A binder for the small ribosomal subunit protein uS8 of Lactococcus lactis subsp. cremoris faces a chemically mixed site. Leucines, valines and aromatic rings share its strands and loops with charged side chains and polar backbone. Covering the oily groups is generally favorable, but any polar group that loses its water needs a new partner.

The target sequence is: MVMTDPIADFLTRIRNGNMRKFDVVEAPASKIKRQIAEILKAEGYVKDVEYVEDNKQGVIRVFLKYGKNGEKVITNLKRISKPGLRVYVKSDDVPKVLNGLGTAIISTSTGVVTDKVARQTNVGGEVIAYIW

The binder is a nanobody that starts as: EVQLVESGGGLVKPGGSLRLSCAASGFAVSDHLMAWFRQAPGKEREFVSAIANSVRKGYADSVKGRFTISRDNAKNSLYLQMNSLRAEDTAVYYCAAWDGDDEVINGEIEFSYWGQGTLVTVSS

Co-folded model of the target and the binder:
């Protein structure tokens, strides 16, 4: 068995790099990982994201972001829906992470969005992860 | 073993101030979403404030402008500065931490760890 949860692997690399105050973390690229990374960038959790071609699936680089005194911008990330134990929510049940302090990443029929966008557009989906 | 220990509760007159503290052990507050909740007699526990980092803080509408949440990562502690206290603020105040291991039910986060609470009484 090579990899059972590539999304969990990606989030773990980000969490570990953030804890160790690395400038950048890398992971094998995929469509879903790119969509998650773009949310991290758009929501201000990471500094930047790059896709690097390597004649395979590619590599995604996530440039981590820190505050003035090296304060972590990402406190933690948690994988919610997993292979073998999927978590879905209706639009009315889209999680609100403490008045928007955190972010839920939701995979919907129209794409991967934040919990805020899912509520605004009245869609539900699979709860991929929480970030805070 | 994870523990959260609240302190600083007491009796205070309306308009007064009080600072609550929550000492954490068994985990780093810097790695968790930390929050204050309160429960008045006969009422359901309600959200008061939460902090993810020095920039990402949130407050219930009923306490905005009066309460300030903060944390000291070196002391592994969470604080709630409560100003302009009102009778309606009377409650047991709880410190809580969430690391994302618990299930989300009905769009709400279930916090992983809770303290025993500290009583705040606002009375003339």
């Amino acid at each position: 068995m090579v990899m059972t949860d590539p999304i969990a692997d990606f989030l773990t690399r980000i969490r570990n790099g953030n804890m160790r105050k690395f400038d950048v973390v890398e992971a094998p690229a995929s469509k879903i990982k790119r969509q998650i990374a773009e949310i991290l960038k758009a929501e201000g959790y990471v500094k930047d994201v790059e896709y690097v071609e390597d004649n395979k699936q590619g590599v995604i680089r996530v440039f981590l972001k820190y505050g003035k005194n090296g304060e972590k911008v990402i406190t933690n990330l948690k994988r919610i829906s997993k292979p073998g134990l999927r978590v879905y929510v209706k639009s009315d049940d889209v999680p609100k992470v403490l008045n928007g302090l955190g972010t839920a990443i939701i995979s919907t029929s129209t794409g991967v969005v934040t919990d805020k966008v899912a509520r605004q557009t009245n869609v539900g989906g699979e709860v991929i992860a929480y970030i805070w | 073993e994870v523990q959260l220990v609240e302190s600083g509760g007491g009796l205070v007159k309306p308009g007064g101030s009080l600072r609550l503290s929550c000492a954490a052990s068994g985990f780093a507050v810097s790695d968790h979403l930390m929050a204050w909740f309160r429960q008045a007699p006969g009422k359901e526990r309600e959200f008061v404030s939460a902090i993810a980092n020095s920039v990402r803080k949130g407050y219930a509408d009923s306490v905005k402008g009066r309460f300030t949440i903060s944390r000291d990562n070196a002391k592994n502690s969470l604080y709630l500065q409560m100003n302009s206290l009102r009778a309606e603020d009377t409650a047991v105040y709880y410190c809580a931490a969430w690391d994302g291991d618990d299930e989300v039910i009905n769009g709400e986060i279930e916090f992983s760890y809770w303290g025993q609470g500290t009583l705040v009484t606002v009375s003339s």

Residues are numbered sequentially along each chain, not by an antibody scheme. All structures and effects here are computed, not measured, and come from comparing predicted interfaces. Each variant is built on the template, the best design so far, and is judged against it. All swaps are in the binder.

What do S30H and W98L do to the starting design? They are predicted to stabilize the complex, and this variant becomes the template. The starting nanobody cannot be placed reliably on the target, whereas the new L98 in its CDR3 rests against target W132. H30 in CDR1 finds no lasting partner. That makes the smaller hydrophobic side chain at 98 the likelier cause, although the swaps are not separated.

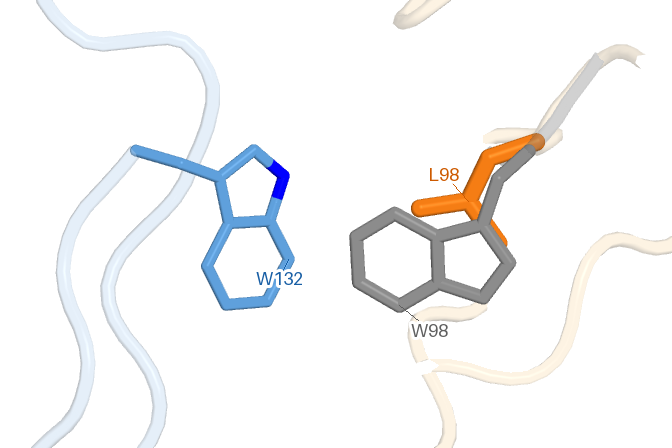
W98L is shown beside target W132, with the old binder overlaid on the new pose, the old side chain gray, the new one orange and the target blue. Dashes in these pictures mark polar contacts in a single prediction; some don't hold up in repeat predictions, and the text doesn't count them.

How does the template respond to Y59L with G107W? The pair is predicted to destabilize the complex and is dropped. In CDR3, W107 keeps the glycine's backbone hydrogen bond to target Y130 and adds packing against P95 and Y130. In CDR2, however, position 59 loses its backbone hydrogen bond to target N99. Binder L33 also leaves target L101, and binder F47 leaves target L98 and N99. These losses may outweigh what the large ring adds.

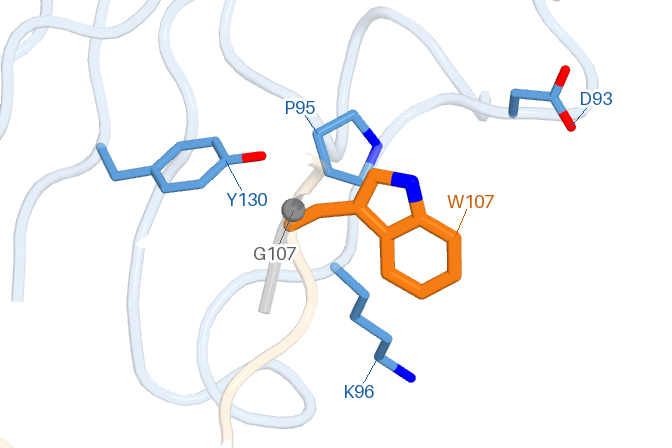
G107W is shown with target D93, P95, K96 and Y130.

What follows from combining S54K, R56I and V104Y? Strong destabilization is predicted, so the template stays. Before the swaps, binder S54 hydrogen-bonds to target E71, binder R56 bonds to the backbone of target E43 and lies against Y45 and L101, and binder V104 meets target I80 and Y130. Afterward no dependable arrangement emerges. Lost CDR2 hydrogen bonds or crowding by the CDR3 tyrosine could each be responsible.

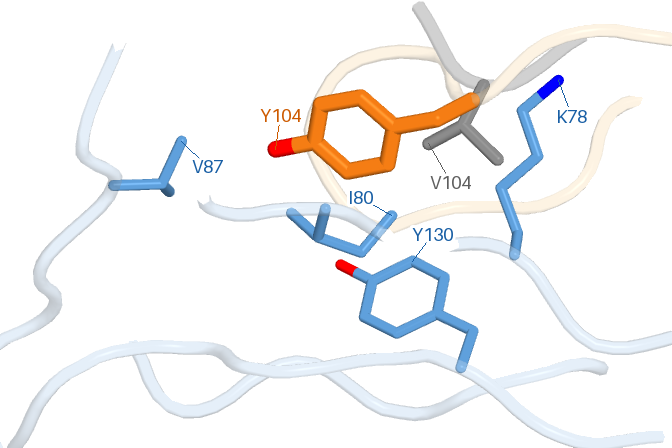
V104Y is shown with target K78, I80, V87 and Y130.

What happens with N53S and G107L? This variant is predicted to stabilize the complex, and both swaps are carried forward. L107 retains the backbone bond to target Y130 and reaches V87, P95 and V127, a nonpolar patch that glycine has no side chain to cover. Binder I109 also gains contact with Y130. In CDR2, S53 stays against target E71 but lacks the asparagine's bonds to the backbone of K72 and V73. The added hydrophobic packing is a plausible source of the gain.

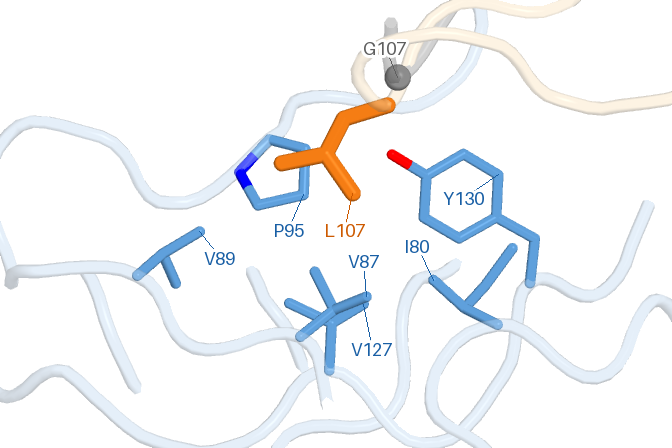
G107L is shown with target I80, V87, V89, P95, V127 and Y130.

How does R56I fare alongside G100Q? Together they are predicted to destabilize the complex severely, and neither is kept. In the template, R56 hydrogen-bonds to target T75 and the V73 backbone while leaning on W132, and binder G100 makes a backbone bond to target N76. The variant has no reliable placement. Both variants containing R56I end this way, which casts suspicion on a short, branched side chain that cannot donate hydrogen bonds, though it is never tested alone.

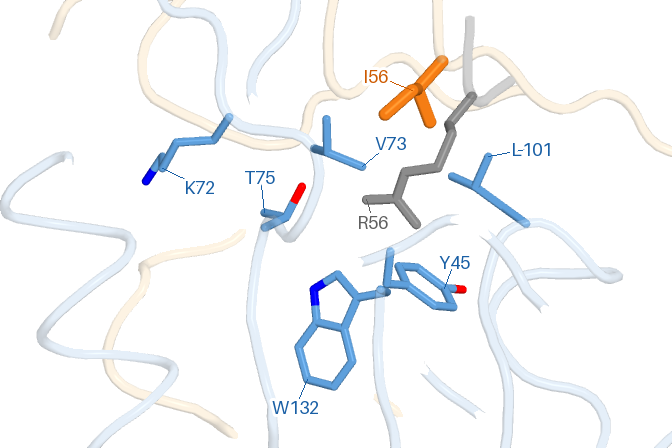
R56I is shown with target Y45, K72, V73, T75, L101 and W132.

What is the effect of A50I and A52I in CDR2? The prediction is a large destabilization, leaving the template unchanged. Both alanines only graze the target. I50 does no more, but I52 presses on target L98, L101 and W132 and forms a backbone bond to T75. The nanobody shifts, and binder L33 loses target W132 while binder F47 loses target N99. Despite a new salt bridge from binder D31 to target K72, the extra bulk seems to displace a better overall fit.

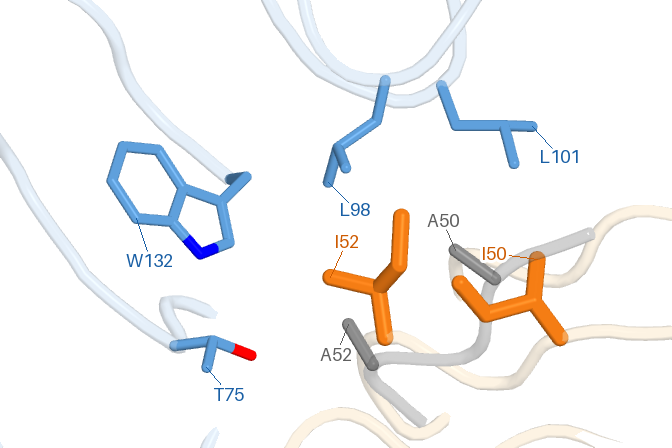
A52I and A50I are shown with target T75, L98, L101 and W132.

Where do S54R, L98Q and I109M lead? They are predicted to destabilize the complex sharply and are set aside. The template's S54 makes a backbone bond to target E71, its L98 touches target W132, and its I109 lies against target L98, Y130 and W132. With the swaps, the binding geometry becomes uncertain. A polar glutamine may suit this hydrophobic cluster poorly, but the other changes could contribute.

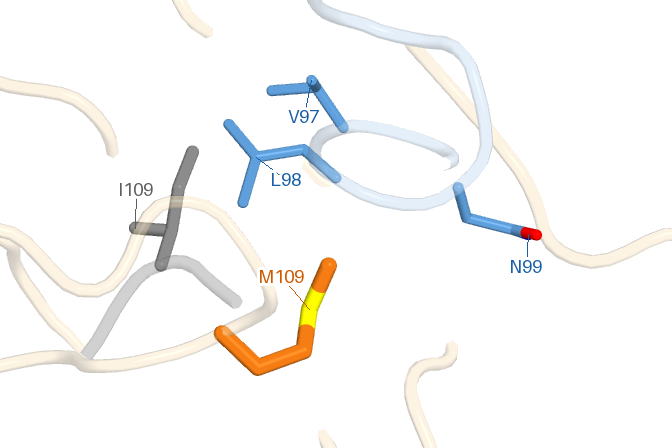
I109M is shown with target V97, L98 and N99, with the old binder overlaid on the new pose.

What about I51Y together with A52S? This pair is predicted to destabilize the complex greatly, and the template stands. Binder I51 and A52 only brush target L101, with A52 also near E71 and T75, yet the variant cannot be positioned with confidence. Such faint contacts do not explain so large an effect. A change in the shape of CDR2 is one possibility.

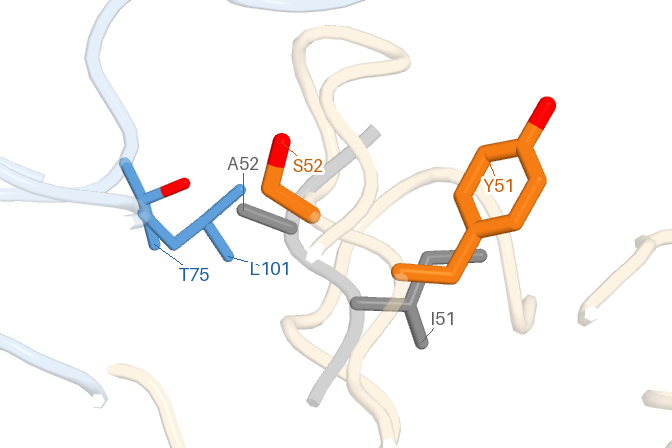
A52S and I51Y are shown with target T75 and L101.

How do L33I, S53K and S54V affect the complex? Its predicted stability hardly changes, and the swaps are not adopted. I33 in CDR1 keeps the leucine's contacts with target L98, L101 and W132 and adds T75. Position 53 moves from target E71 to T75, while V54 exchanges a backbone bond to E71 for packing against G67, E71 and V73. Other contacts come and go, including a lost salt bridge between binder R71 and target E71, and the changes appear to balance.

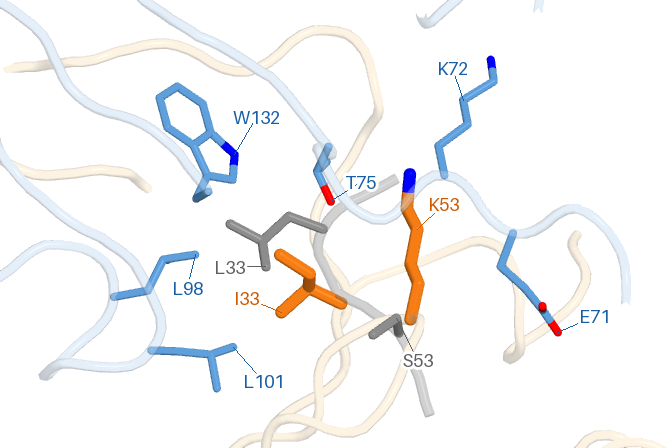
L33I and S53K are shown with target E71, K72, T75, L98, L101 and W132.

What comes of V29I with L107G? The variant is predicted to destabilize the complex and is discarded. Neither residue at 29 engages the target steadily. G107 still makes the backbone bond to target Y130, but the packing against V87, P95 and V127 disappears, and binder I109 loses Y130. This supports the inference that the leucine side chain contributes something beyond the backbone bond.

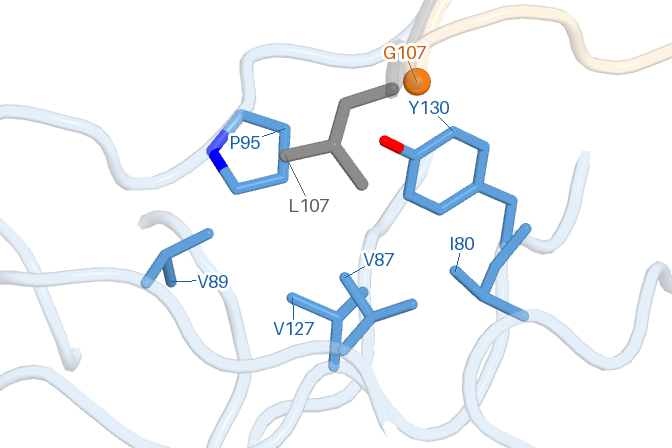
L107G is shown with target I80, V87, V89, P95, V127 and Y130.

What if H32N, K57T and L107N arrive together? They are predicted to leave stability about the same, so the template is retained. Position 32 remains at the fringe of target T75, and position 57 at the fringe of target L101. N107 preserves the backbone bond to target Y130 but gives up the leucine's nonpolar contacts. Meanwhile, binder S53 gains hydrogen bonds to target K72 and T75, which may offset that loss.

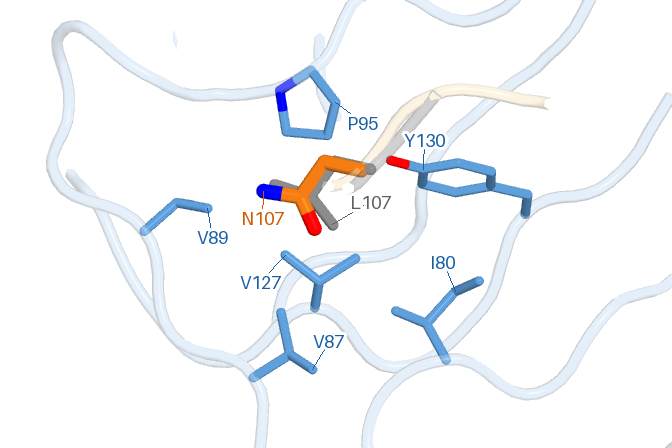
L107N is shown with target I80, V87, V89, P95, V127 and Y130.

How do the aromatic swaps R56W and G100Y fare? Their predicted effect is roughly neutral, and they are not carried forward. W56 trades the arginine's hydrogen bonds to target V73 and T75 for packing across L98 and L101, while still touching W132. Y100 replaces a backbone bond to target N76 with packing against T75 and N76. Binder L33 loses target L98 and W132. A broad ring at 56 may compensate for missing hydrogen bonds in a way that isoleucine cannot.

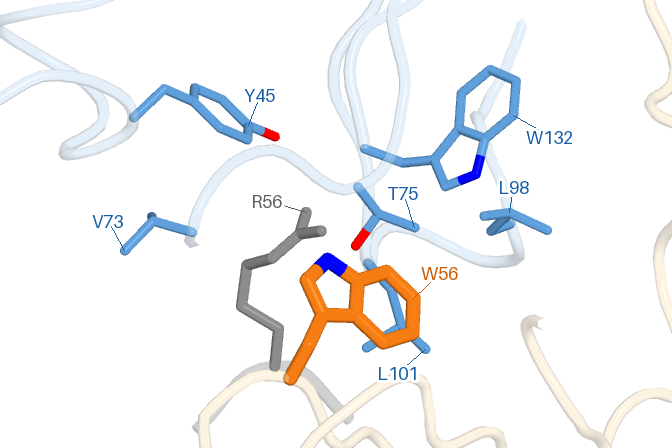
R56W is shown with target Y45, V73, T75, L98, L101 and W132.

What does K57T do by itself? It is predicted to stabilize the complex and enters the template. Lysine and threonine both merely skim target L101, so the benefit looks indirect. Binder S53 gains hydrogen bonds to target T75 and the K72 backbone, as binder S53, S54 and R71 release target E71. The branched threonine may favor a different seating of CDR2. Its benefit here also suggests that it masks a cost in the earlier variant containing L107N.

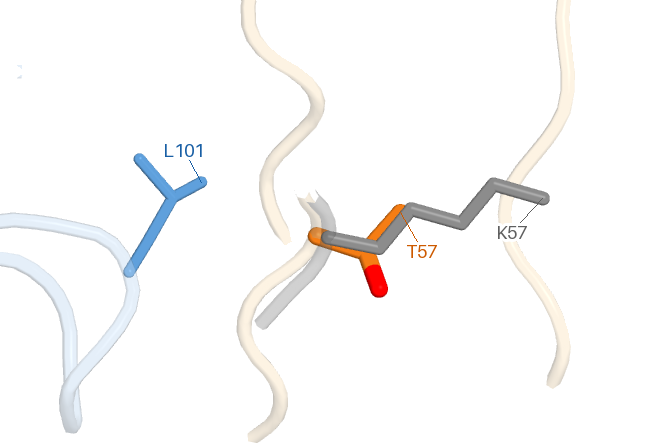
K57T is shown with target L101.

What results from H32N, D102G and E103R? The set is predicted to stabilize the complex and becomes the template. N32, like the histidine, scarcely reaches target T75. In CDR3, R103 gives up the glutamate's salt bridge to target K78, but G102 forms a backbone hydrogen bond to that residue, which the aspartate only grazes. Binder G100 also gains a backbone bond to target N76. Glycine's flexibility may let the loop approach more closely, though no single swap can be credited.

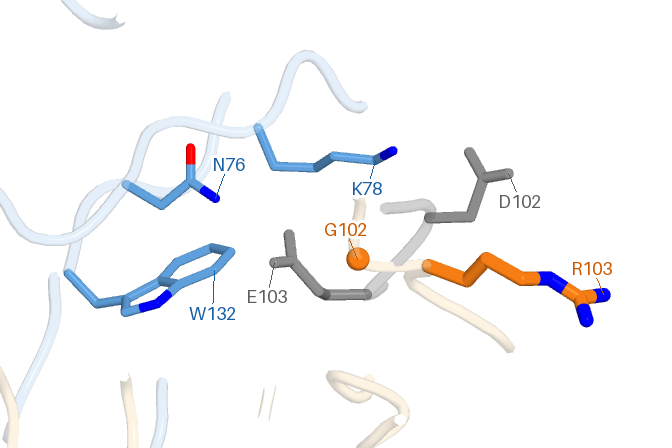
D102G and E103R are shown with target N76, K78 and W132.

How does the complex take A50Y, S53Q and Y59H? Destabilization is predicted, and the swaps are left behind. Y50 reaches target L98 and L101, where alanine hardly touches, but binder L33 and F47 both lose target L98, and L33 also loses W132. Q53 still bonds to and rests on target T75, yet lacks the serine's backbone bond to T75 and its bond to the K72 backbone. H59 keeps the backbone bond to target N99. Displaced packing and weaker hydrogen bonding are both plausible causes.

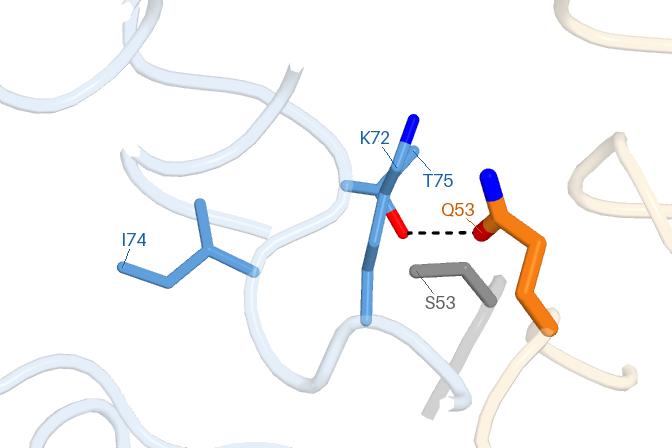
S53Q is shown with target K72, I74 and T75.

What do H30S, V55G and E110V bring? They are predicted to stabilize the complex and are all kept, returning position 30 to serine. None of these positions, one in each CDR, has a persistent target contact before or after. Binder R56 gains a hydrogen bond to the backbone of target L101, perhaps because a neighboring glycine frees the loop. Contacts at the swapped positions do not account for the result.

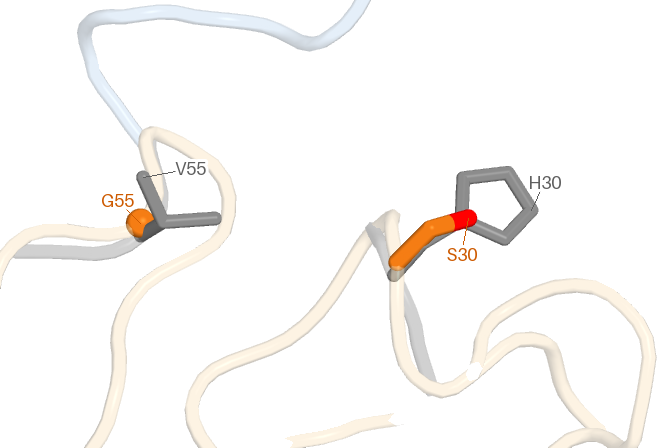
H30S and V55G are shown, with no target residue near enough to draw.

What happens when Y59G is made alone? Predicted stability is essentially unchanged, and the template keeps tyrosine. The backbone bond to target N99 fades to a marginal contact, binder F47 loses target L98, and binder R56 loses its bond to target L101. In this setting, the ring and these contacts appear dispensable.

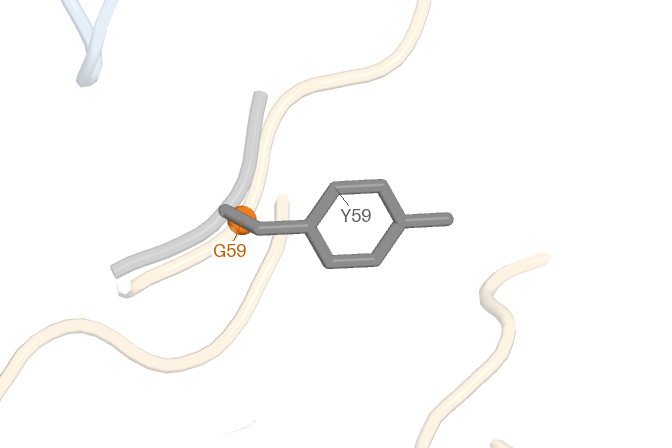
Y59G is shown, with no target residue near enough to draw.

How do S53F and T57L compare with the template? They are predicted to destabilize the complex markedly and are rejected. F53 lies against target K72 and T75 but makes none of the serine's hydrogen bonds. Neighboring S54 loses its backbone pairing with target K72 and its contact with V73, while L57 stays as peripheral to target L101 as threonine. Disrupted CDR2 hydrogen bonding is a likely cause, and either swap could bring it about.

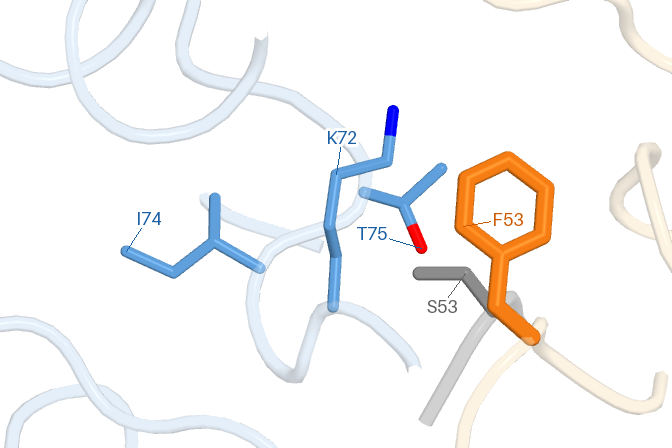
S53F is shown with target K72, I74 and T75.

What is the outcome of G100H, L107F and I109M in CDR3? This variant is predicted to destabilize the complex, so the template holds. H100 hydrogen-bonds to target N76, which the glycine now only brushes, and touches M19. F107 keeps target P95 and the backbone bond to Y130, exchanging V127 for V87 and V89. M109 has the same partners as isoleucine. Elsewhere, binder F47 loses target L98, and binder A52 and R56 lose target L101, suggesting that bulk in CDR3 disturbs the rest of the interface.

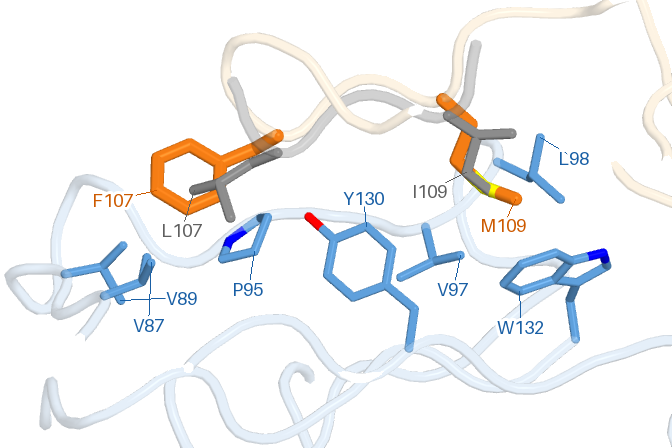
L107F and I109M are shown with target V87, V89, P95, V97, L98, Y130 and W132.

The best design overall carries H32N, N53S, V55G, K57T, W98L, D102G, E103R, G107L and E110V. It is predicted to form a far more stable complex than the starting nanobody, with a confidently modelled interface.

Its sequence is: EVQLVESGGGLVKPGGSLRLSCAASGFAVSDNLMAWFRQAPGKEREFVSAIASSGRTGYADSVKGRFTISRDNAKNSLYLQMNSLRAEDTAVYYCAALDGDGRVINLEIVFSYWGQGTLVTVSS

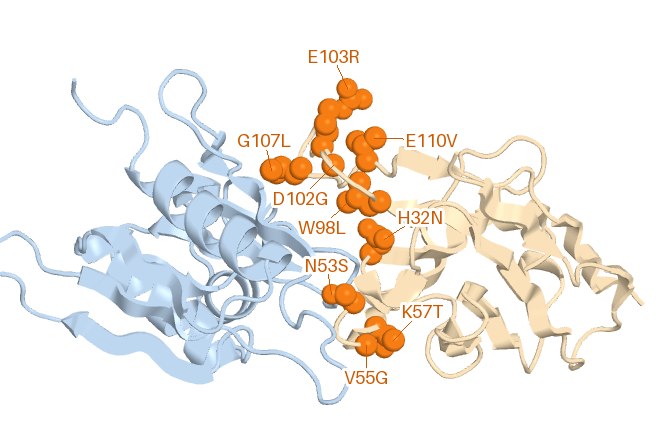
The whole final complex is shown with the target pale blue, the binder pale orange and the side chains that differ from the start as orange spheres.

The predictions favor a binder that covers the target's nonpolar surface with hydrophobic side chains, mostly of moderate size. Binder L33, L98 and I109 gather around target W132, and binder L33, F47, I109 and F111 cover target L98. Binder V104 meets target I80 and Y130. At 107, leucine is the best supported choice, reaching target P95 and V127 while its backbone bonds to Y130.

Along the polar stretch from target K72 to K78, the predictions favor small residues that permit hydrogen bonding: serines at binder 53 and 54, apparently helped by threonine at 57, and glycine at 102. Arginine at 56 bonds to the target backbone at V73, L101 and W132, although tryptophan is tolerated there in one combination. Neither the tyrosine at 59 nor the salt bridge from 103 appears essential.

The changes to avoid, all inferred from combined swaps, are isoleucine at 56, added bulk at 50 to 52, phenylalanine at 53, a polar residue at binder 98, and large rings at 107. On this target, a bigger side chain often adds contacts of its own while the modelled interface loses others elsewhere.